Target, a chalcone isomerase domain-containing protein from Pseudomonadaceae: MMRAWRSTVVRWLWLLVLFSTTASAGWQEALPNARLLGSGEFTWFGFKVYSARLWSPEKSLRADTPFALELTYRRTISREDLVQTSLEEIQRLSGAGVSPAQLKDWQAQMQRAFVDVEPGQRITGVFLPGRGVQFFVDQRLQHVVDDEAFARAFFAIWLDSRTRNPQLRAQLLGR
Starting binder, a 72-residue minibinder: MLSLEEAREKIIEAVEALDEVIEILEEIKEELEEEGPEDEDFAEMIEDISEALRRIYKAEYPLFKALGVKIF

Predicted complex (target, then binder):
Amino acid sequence: MMRAWRSTVVRWLWLLVLFSTTASAGWQEALPNARLLGSGEFTWFGFKVYSARLWSPEKSLRADTPFALELTYRRTISREDLVQTSLEEIQRLSGAGVSPAQLKDWQAQMQRAFVDVEPGQRITGVFLPGRGVQFFVDQRLQHVVDDEAFARAFFAIWLDSRTRNPQLRAQLLGR
Amino acid sequence: MLSLEEAREKIIEAVEALDEVIEILEEIKEELEEEGPEDEDFAEMIEDISEALRRIYKAEYPLFKALGVKIF
């Protein structure tokens, strides 16, 4: 008769704890010493679409503060729709401050940076002041955009005071 | 006669129903994976359920677009 107090599950739990400490090495190499500043969820009519985490080596964001915005998707969304919706929000927030030539270039950059996402997949953007943005899909560097104007316009979608989601912005900023 | 507001409410109900189906399918898949993914019949059923889940998630996005939502 098997002894009830012995459990293979207990051994597996300890092994899992030992192996789970280094899972997110990709984007963190681009932004060492980053700490969680805040997190929240984006929803449509109460339906979860993605969770978001904002990481920074500093406790508050200034114009020259690097950060990483990590999105974990809960829905299937095509690359084309991610790009199109991003362009629409960038244009809304930037208005006449962005030219048609910039929008065309930025569309091409996002087409390289994004992928079709499925539930559980992550897209992380690392903002590097004076340089631009590095995009990671899960742990893999997917695309680098050496255009600071794009990077600021892109992250404005979540972080500008005119964002469509002021509650998510407050949560990301730790407020 | 169906108004746009009434159509939107029915679309929300449809997404809720799809999410309930997703929850049921995910629970079944999890239980089959725990009991023995090495069983050929279980592995085949897990694969079929996974394909159904993929298609249901893919179908939800046009419904959200019909509601006029933005991803961001």
């Amino acid at each position: 008769m098997m002894r009830a107090w012995r459990s293979t599950v207990v051994r597996w739990l300890w092994l899992l704890v030992l192996f789970s400490t280094t899972a997110s090495a990709g984007w963190q190499e681009a932004l060492p010493n980053a700490r969680l500043l805040g997190s929240g969820e984006f929803t449509w009519f109460g339906f979860k679409v993605y969770s978001a985490r904002l990481w920074s080596p500093e406790k508050s964001l200034r114009a020259d503060t690097p950060f990483a915005l990590e999105l974990t998707y809960r829905r299937t969304i095509s690359r084309e729709d991610l790009v199109q919706t991003s362009l629409e929000e960038i244009q809304r927030l930037s208005g006449a401050g962005v030219s048609p030539a910039q929008l065309k270039d930025w569309q091409a950059q996002m087409q390289r940076a994004f992928v079709d996402v499925e539930p559980g997949q992550r897209i992380t953007g690392v903002f590097l002041p004076g340089r631009g943005v590095q995009f990671f899909v899960d742990q893999r560097l997917q695309h680098v955009v050496d255009d600071e104007a794009f990077a600021r316009a892109f992250f404005a979608i979540w972080l500008d005071s005119r964002t469509r989601n002021p509650q998510l912005r407050a949560q990301l900023l730790g407020r | 006669m169906l108004s746009l507001e009434e159509a939107r409410e029915k679309i929300i109900e449809a997404v809720e129903a799809l999410d309930e189906v997703i929850e049921i399918l995910e629970e079944i898949k999890e239980e089959l994976e725990e009991e023995g993914p090495e069983d050929e019949d279980f592995a085949e059923m897990i694969e079929d359920i996974s394909e159904a889940l993929r298609r249901i998630y893919k179908a939800e996005y046009p419904l959200f677009k019909a509601l006029g939502v933005k991803i961001f």

The binder approaches a patch on the target that mixes three kinds of surface. Strands and a neighboring loop offer aromatic and greasy side chains, including Phe42, Trp44, Phe45, Phe47 and Val49. Loop residue Arg75 adds positive charge, while helix residues Asp81 and Glu88 add negative charge. The starting binder meets this patch with helix 1, helix 2 and its C-terminal tail, and it is the first template. A candidate that ranks better becomes the next template; otherwise the template stays. All the structures, contacts and rankings here are calculated, and only experiments could confirm them.

Problem: A candidate carries four swaps: E60D in helix 2, and K70E, I71Q and F72S in the tail. How does it compare with the template?

Solution: It ranks far worse, so the template stays. In the template, Glu60 forms a salt bridge with target Arg75, and Lys70 forms one with target Glu88. Ile71 packs against target Trp44, Ile77, Leu82 and Thr85, and Phe72 against Thr85, Ser86, Ile157 and Trp158. The candidate has no reliable predicted pose, so its own contacts can't be read. K70E probably hurts by setting negative charge near Glu88, but the four effects can't be separated.

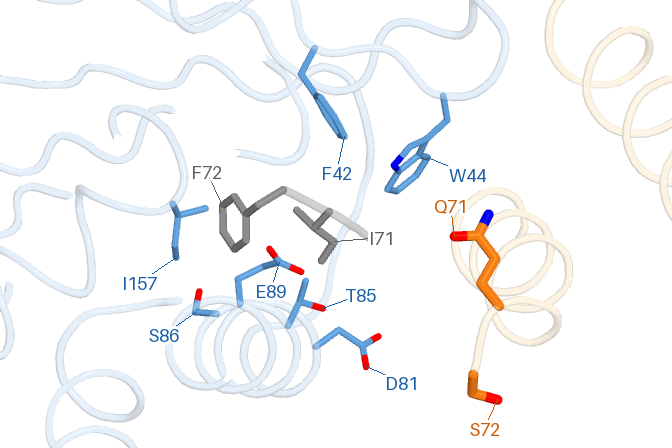
F72S and I71Q laid onto the earlier design's pose, with old side chains gray, new ones orange and target residues, including Trp44, Thr85 and Ile157, blue. Here and below, any dashes link polar atoms that lie close in one sampled model; the text follows the consensus of the predictions, so the two can differ.

Problem: Now Y57F, K65L and L67Q change helix 2, while I71A trims the tail. Does the template hold its place?

Solution: It does; the candidate is far inferior by the score. The template's Tyr57 packs on target Pro119, Lys65 pairs with target Asp81, and Leu67 rests on target Phe45. Ile71 fills the greasy spot described above. Again the model settles on no dependable pose. K65L removes a charge that suits Asp81, a likely cost, though the other swaps may matter as much.

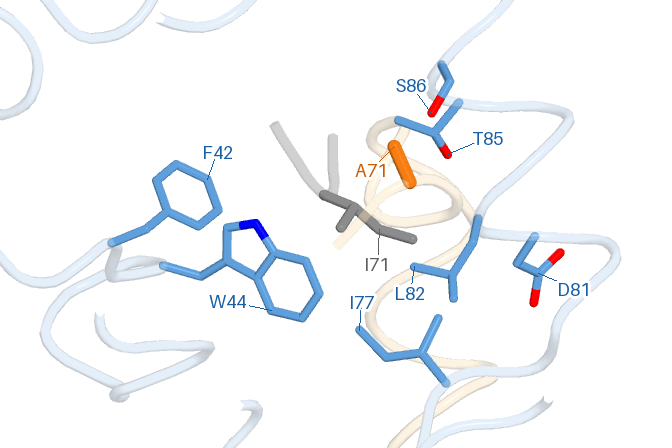
I71A laid onto the earlier design's pose, with target residues including Trp44, Ile77, Leu82 and Thr85.

Problem: One swap, F64W, puts a larger aromatic ring in helix 2. Is bigger better here?

Solution: No, the candidate ranks far worse. Phe64 packs on target Trp44, Phe47 and Arg75. Trp64 keeps the last two and adds Val49, but gives up Trp44. Elsewhere, binder Tyr61 also leaves Trp44, and Leu67 and Val69 leave target Phe45. The extra bulk may be pushing neighboring side chains off the aromatic patch.

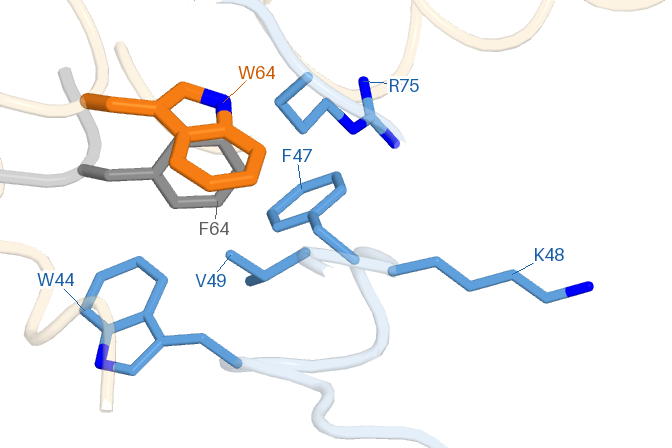
F64W, with target residues Trp44, Phe47, Lys48, Val49 and Arg75.

Problem: F64Y and K65L change adjacent helix 2 residues. Can the pair improve on Phe64 and Lys65?

Solution: By the score this pair is far inferior, and the template is kept. Phe64 has its aromatic and Arg75 contacts to lose, and Lys65 its salt bridge with target Asp81. No trustworthy pose replaces them. Losing the lysine's charge is a plausible cause, but the added hydroxyl of Tyr64 can't be ruled out.

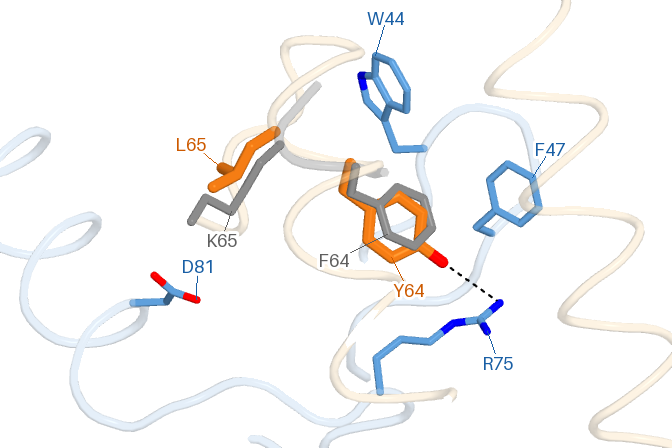
F64Y and K65L, with target residues Trp44, Phe47, Arg75 and Asp81.

Problem: D19V in helix 1, K58M and E60K in helix 2, and V69I in the tail arrive together. What becomes of the ranking?

Solution: It drops far below the template's. Asp19 and Glu60 both form salt bridges with target Arg75; Lys58 only grazes target Thr76, and Val69 packs on target Trp44 and Phe45. The candidate's pose is too uncertain to read. Two of the swaps strip negative charge from around an arginine, which probably hurts, but the blame can't be divided.

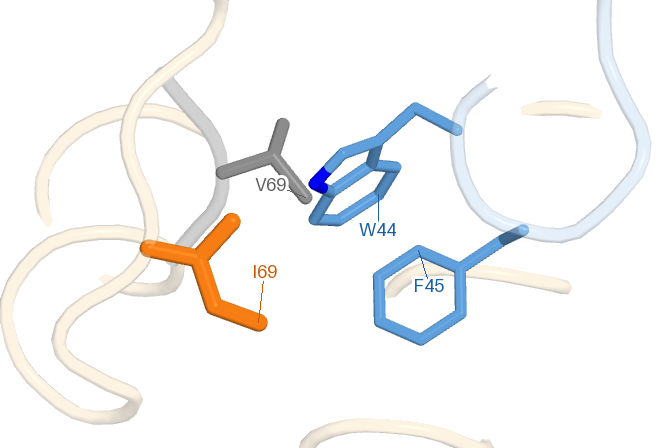
V69I, with target residues Trp44 and Phe45.

Problem: E60K is now tested alone. Does reversing the charge at this helix 2 position matter by itself?

Solution: It does: the candidate ranks far worse. Glu60 pairs with target Arg75, whereas Lys60 would bring positive charge toward positive charge. Repulsion is the likely reason, although the model offers no confident arrangement that would show it.

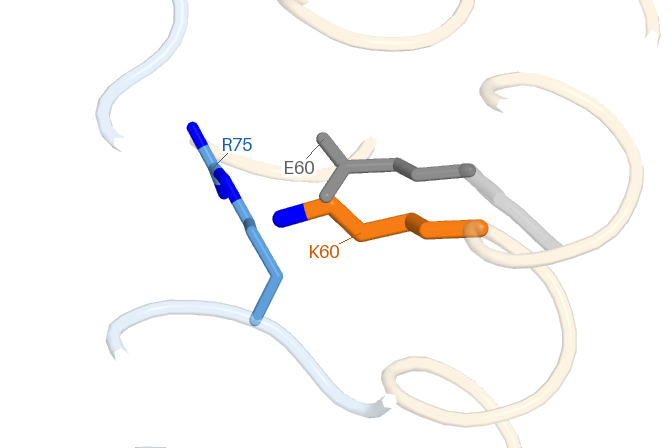
E60K, with target residue Arg75.

Problem: E60Q makes the same position neutral, and F72V shrinks the last residue of the tail. Where does the pair rank?

Solution: It ranks better and becomes the template. Gln60 trades the salt bridge for a hydrogen bond to target Arg75. Val72 still packs on Thr85, Ser86, Ile157 and Trp158, and its backbone now hydrogen-bonds to target Tyr73. Ile71 gains Val49 and Tyr50, while Lys70 loses its backbone bond to Trp44 but packs on Thr85. The smaller Val72 may let the tail settle differently, but neither swap is tested alone.

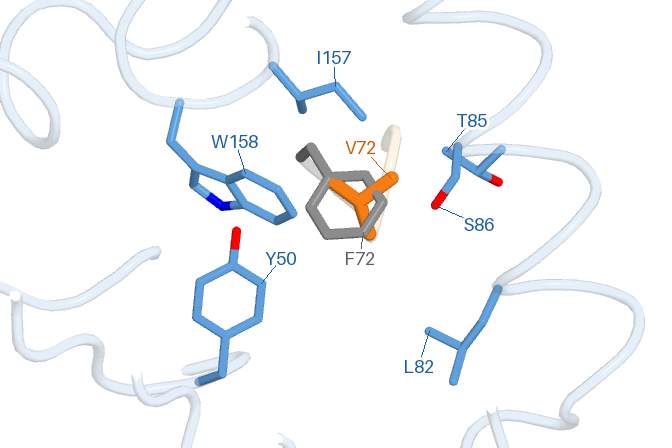
F72V, with the old binder laid onto the new pose and target residues including Tyr50, Thr85, Ile157 and Trp158.

Problem: E33Q removes a charge from helix 1. Does the ranking notice?

Solution: Hardly: the candidate ranks about level, and the template stays. Neither Glu33 nor Gln33 has a lasting contact with the target, which fits the flat result.

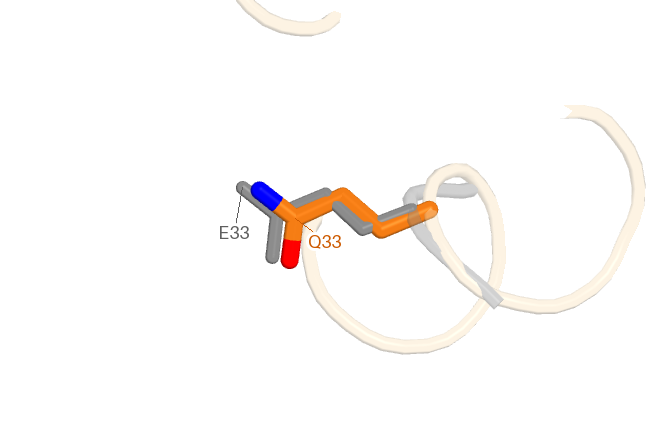
E33Q, with the old binder laid onto the new pose and no target residue close enough to be drawn.

Problem: R54W, Y61F and L67V alter helix 2, and G68S alters the start of the tail. Do they help together?

Solution: The candidate is far inferior by the score. Tyr61 packs on target Ile77 and Asp81, and Leu67 on target Trp44; Arg54 and Gly68 have only marginal contact with Glu118 and Trp44. No clear pose emerges. The smaller Val67 may cover Trp44 less well, but any of the four could be responsible.

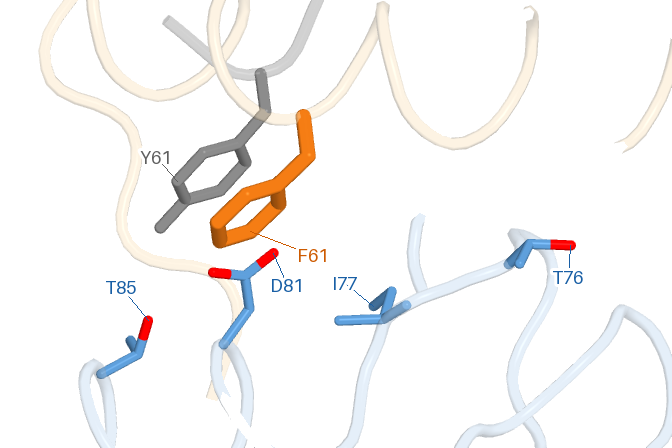
Y61F, with target residues Thr76, Ile77, Asp81 and Thr85.

Problem: Y57V and F64I replace two helix 2 aromatics with aliphatic side chains. Is greasiness enough?

Solution: Not in this pair, which ranks far worse. Tyr57 packs on target Pro119, and Phe64 on target Phe47 and Arg75. The replacements come with no reliable pose. Both remain hydrophobic, so the missing aromatic rings are a reasonable suspect, shared between two positions.

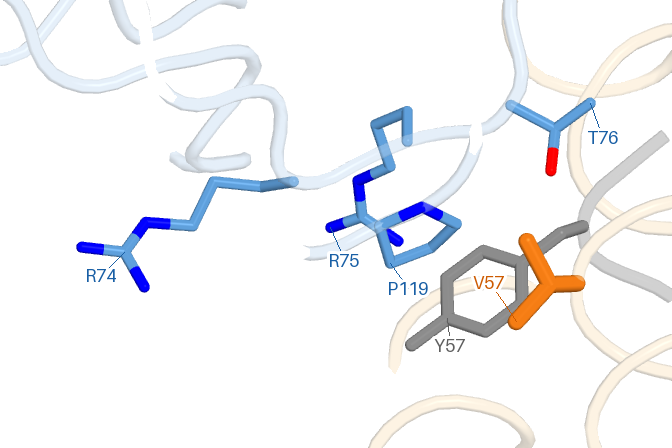
Y57V, with target residues Arg74, Arg75, Thr76 and Pro119.

Problem: Y61A cuts a large helix 2 side chain down to a methyl group. Does the template miss the tyrosine?

Solution: Apparently not; the candidate ranks better and is the new template. Tyr61 packs on target Ile77 and Asp81, while Ala61 only brushes target Thr76. The contacts don't explain the gain. Perhaps the bulky ring fits poorly here, but that is a guess.

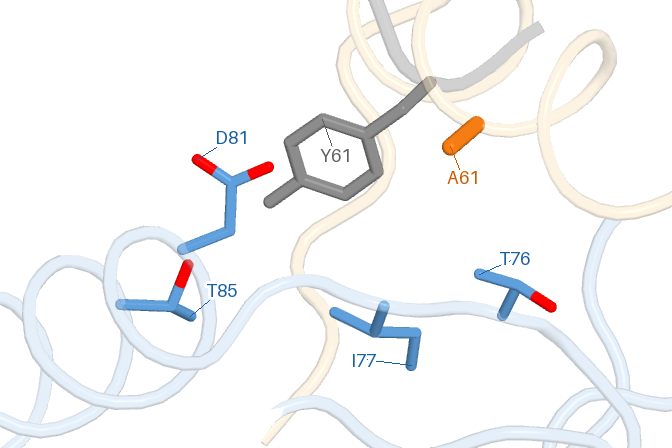
Y61A, with target residues Thr76, Ile77, Asp81 and Thr85.

Problem: D19N in helix 1, R54K and L67V in helix 2, and K70Y in the tail are combined. What is the verdict?

Solution: Far worse, and the template is unchanged. Asp19 and Lys70 hold salt bridges with target Arg75 and Glu88 respectively, Leu67 packs on target Trp44, and Arg54 is marginal. The candidate yields no dependable pose. D19N and K70Y each delete a charge opposite its partner, a probable cost, but not one that can be isolated.

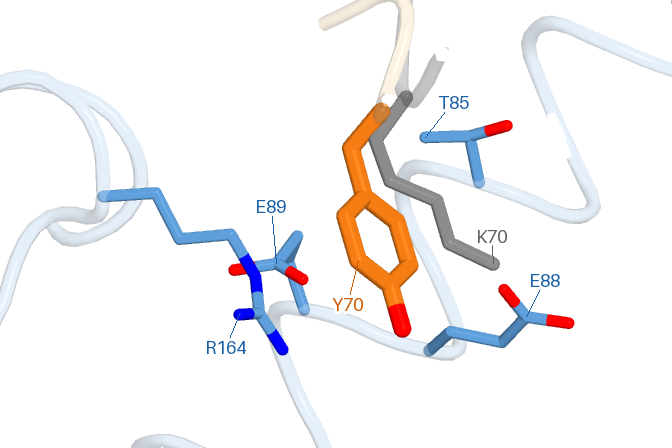
K70Y, with target residues Thr85, Glu88, Glu89 and Arg164.

Problem: E33Q returns alongside S50A in helix 2. Does the pair move the ranking?

Solution: It stays about even, so the template remains. Neither position has a steady target contact before or after, consistent with swaps that lie outside the interface.

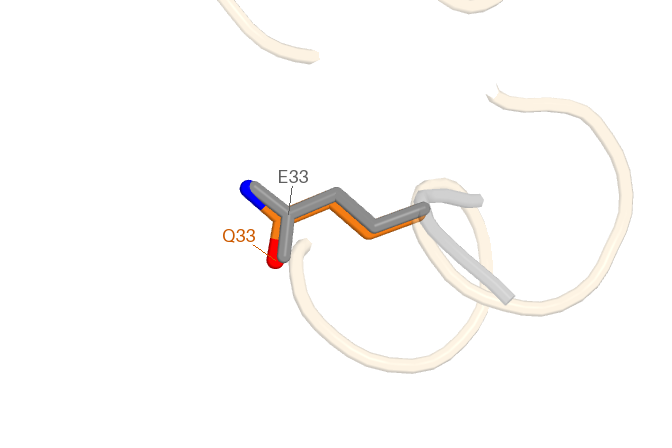
E33Q, with no target residue close enough to be drawn.

Problem: D39F lies in the loop between the helices, Y57W and L67W enlarge helix 2 side chains, and V72D charges the tail. Can the template absorb all four?

Solution: No, this candidate is far inferior by the score. Asp39 touches nothing steadily, but Tyr57 packs on target Pro119, Leu67 on target Trp44, and Val72 on a largely greasy pocket. The new pose can't be trusted. A charged Asp72 probably suits that pocket badly, though the two tryptophans may also contribute.

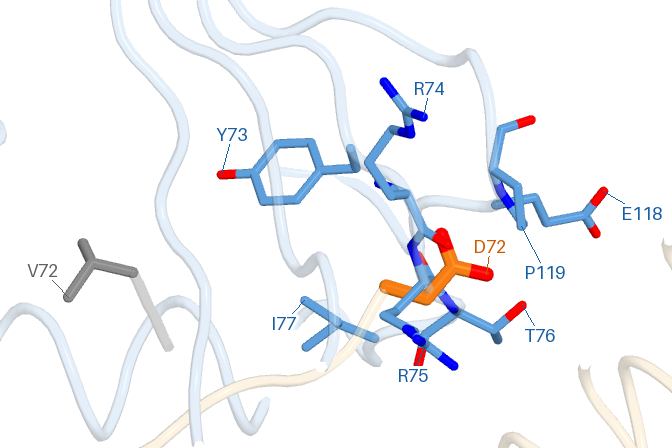
V72D laid onto the earlier design's pose, with target residues including Tyr73, Arg75, Ile77 and Pro119.

Problem: K58Y and K65S both replace helix 2 lysines. Is either charge dispensable?

Solution: Together they rank worse, though not drastically so. Tyr58 gains packing on target Thr76, where Lys58 has only slight contact. Ser65 keeps a hydrogen bond to target Asp81 but loses the lysine's packing and salt bridge. That lost charge pairing probably outweighs the gain at position 58.

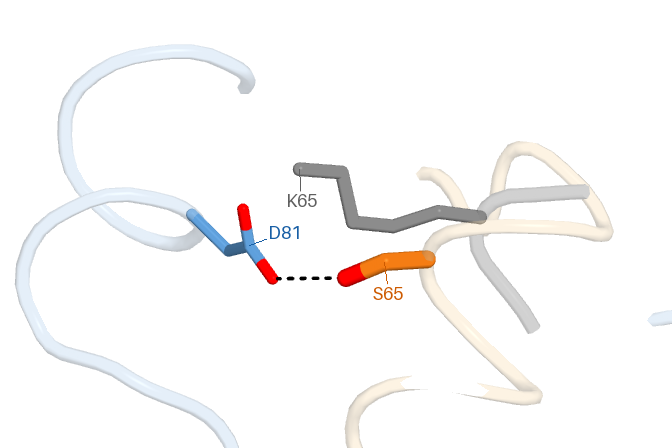
K65S, with target residue Asp81.

Problem: V15L and E16R change helix 1, L53I changes helix 2, and I71M changes the tail. How does this set fare?

Solution: It ranks better and becomes the template. Leu15 still packs on target Phe47, as does Arg16, whose side chain adds a hydrogen bond to the backbone of target Phe45. Residue 53 has no steady contact either way. Met71 keeps Val49 and Ile77 but drops Tyr50. Nearby, Ile12 gains Trp44, Asp19 gains Phe47, and Val72's backbone bond moves from Tyr73 to Tyr50. Arg16's new bond may help, but the credit belongs to the set.

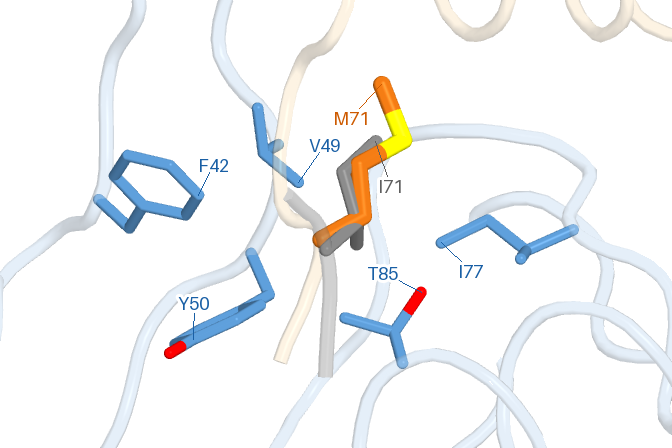
I71M, with target residues Phe42, Val49, Tyr50, Ile77 and Thr85.

Problem: D19V stands alone this time. Can a greasy side chain replace the aspartate in helix 1?

Solution: It ranks worse, and the template stands. Val19 still packs on target Phe47, but the salt bridge with target Arg75 is gone. Since the packing survives, the lost charge pairing is the likeliest cause.

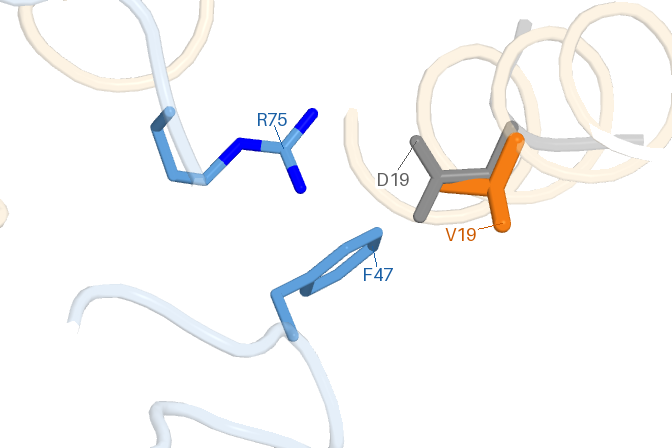
D19V, with target residues Phe47 and Arg75.

The best design overall is therefore the template that carries V15L, E16R, L53I, E60Q, Y61A, I71M and F72V, and it ranks far better than the starting binder: MLSLEEAREKIIEALRALDEVIEILEEIKEELEEEGPEDEDFAEMIEDISEAIRRIYKAQAPLFKALGVKMV

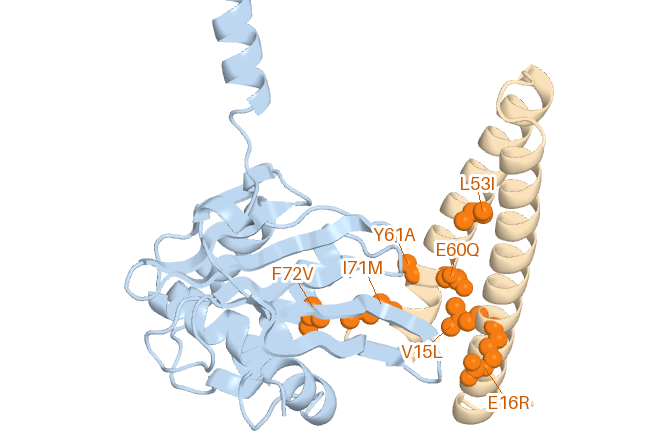
The whole final complex, with the target pale blue, the binder pale orange and the side chains that differ from the start shown as orange spheres.

What does this target want from a binder? The predictions favor a hydrophobic face over the aromatic patch, with Ile12, Leu15, Phe64, Leu67 and Val69 covering Trp44, Phe45 and Phe47. Phe64 looks hard to replace: tryptophan alone ranks far worse, and tyrosine and isoleucine fail in pairs. Every set that changes Tyr57 or Leu67 also ranks far worse, which supports keeping both without proving either essential.

Charge should answer charge. Asp19 suits Arg75, and position 60 accepts a neutral glutamine but not a lysine. Lys65 and Lys70 suit Asp81 and Glu88, although their swaps are never tested alone. In the tail, medium-sized hydrophobic residues such as Met71 and Val72 appear in the best design, while sets with polar or charged replacements there rank far worse. Position 61 favors small alanine over tyrosine, and position 33 seems free to vary. The main things to avoid are positive charge facing Arg75, lost partners for the acidic helix, and the assumption that more bulk or more contacts must mean a better ranking.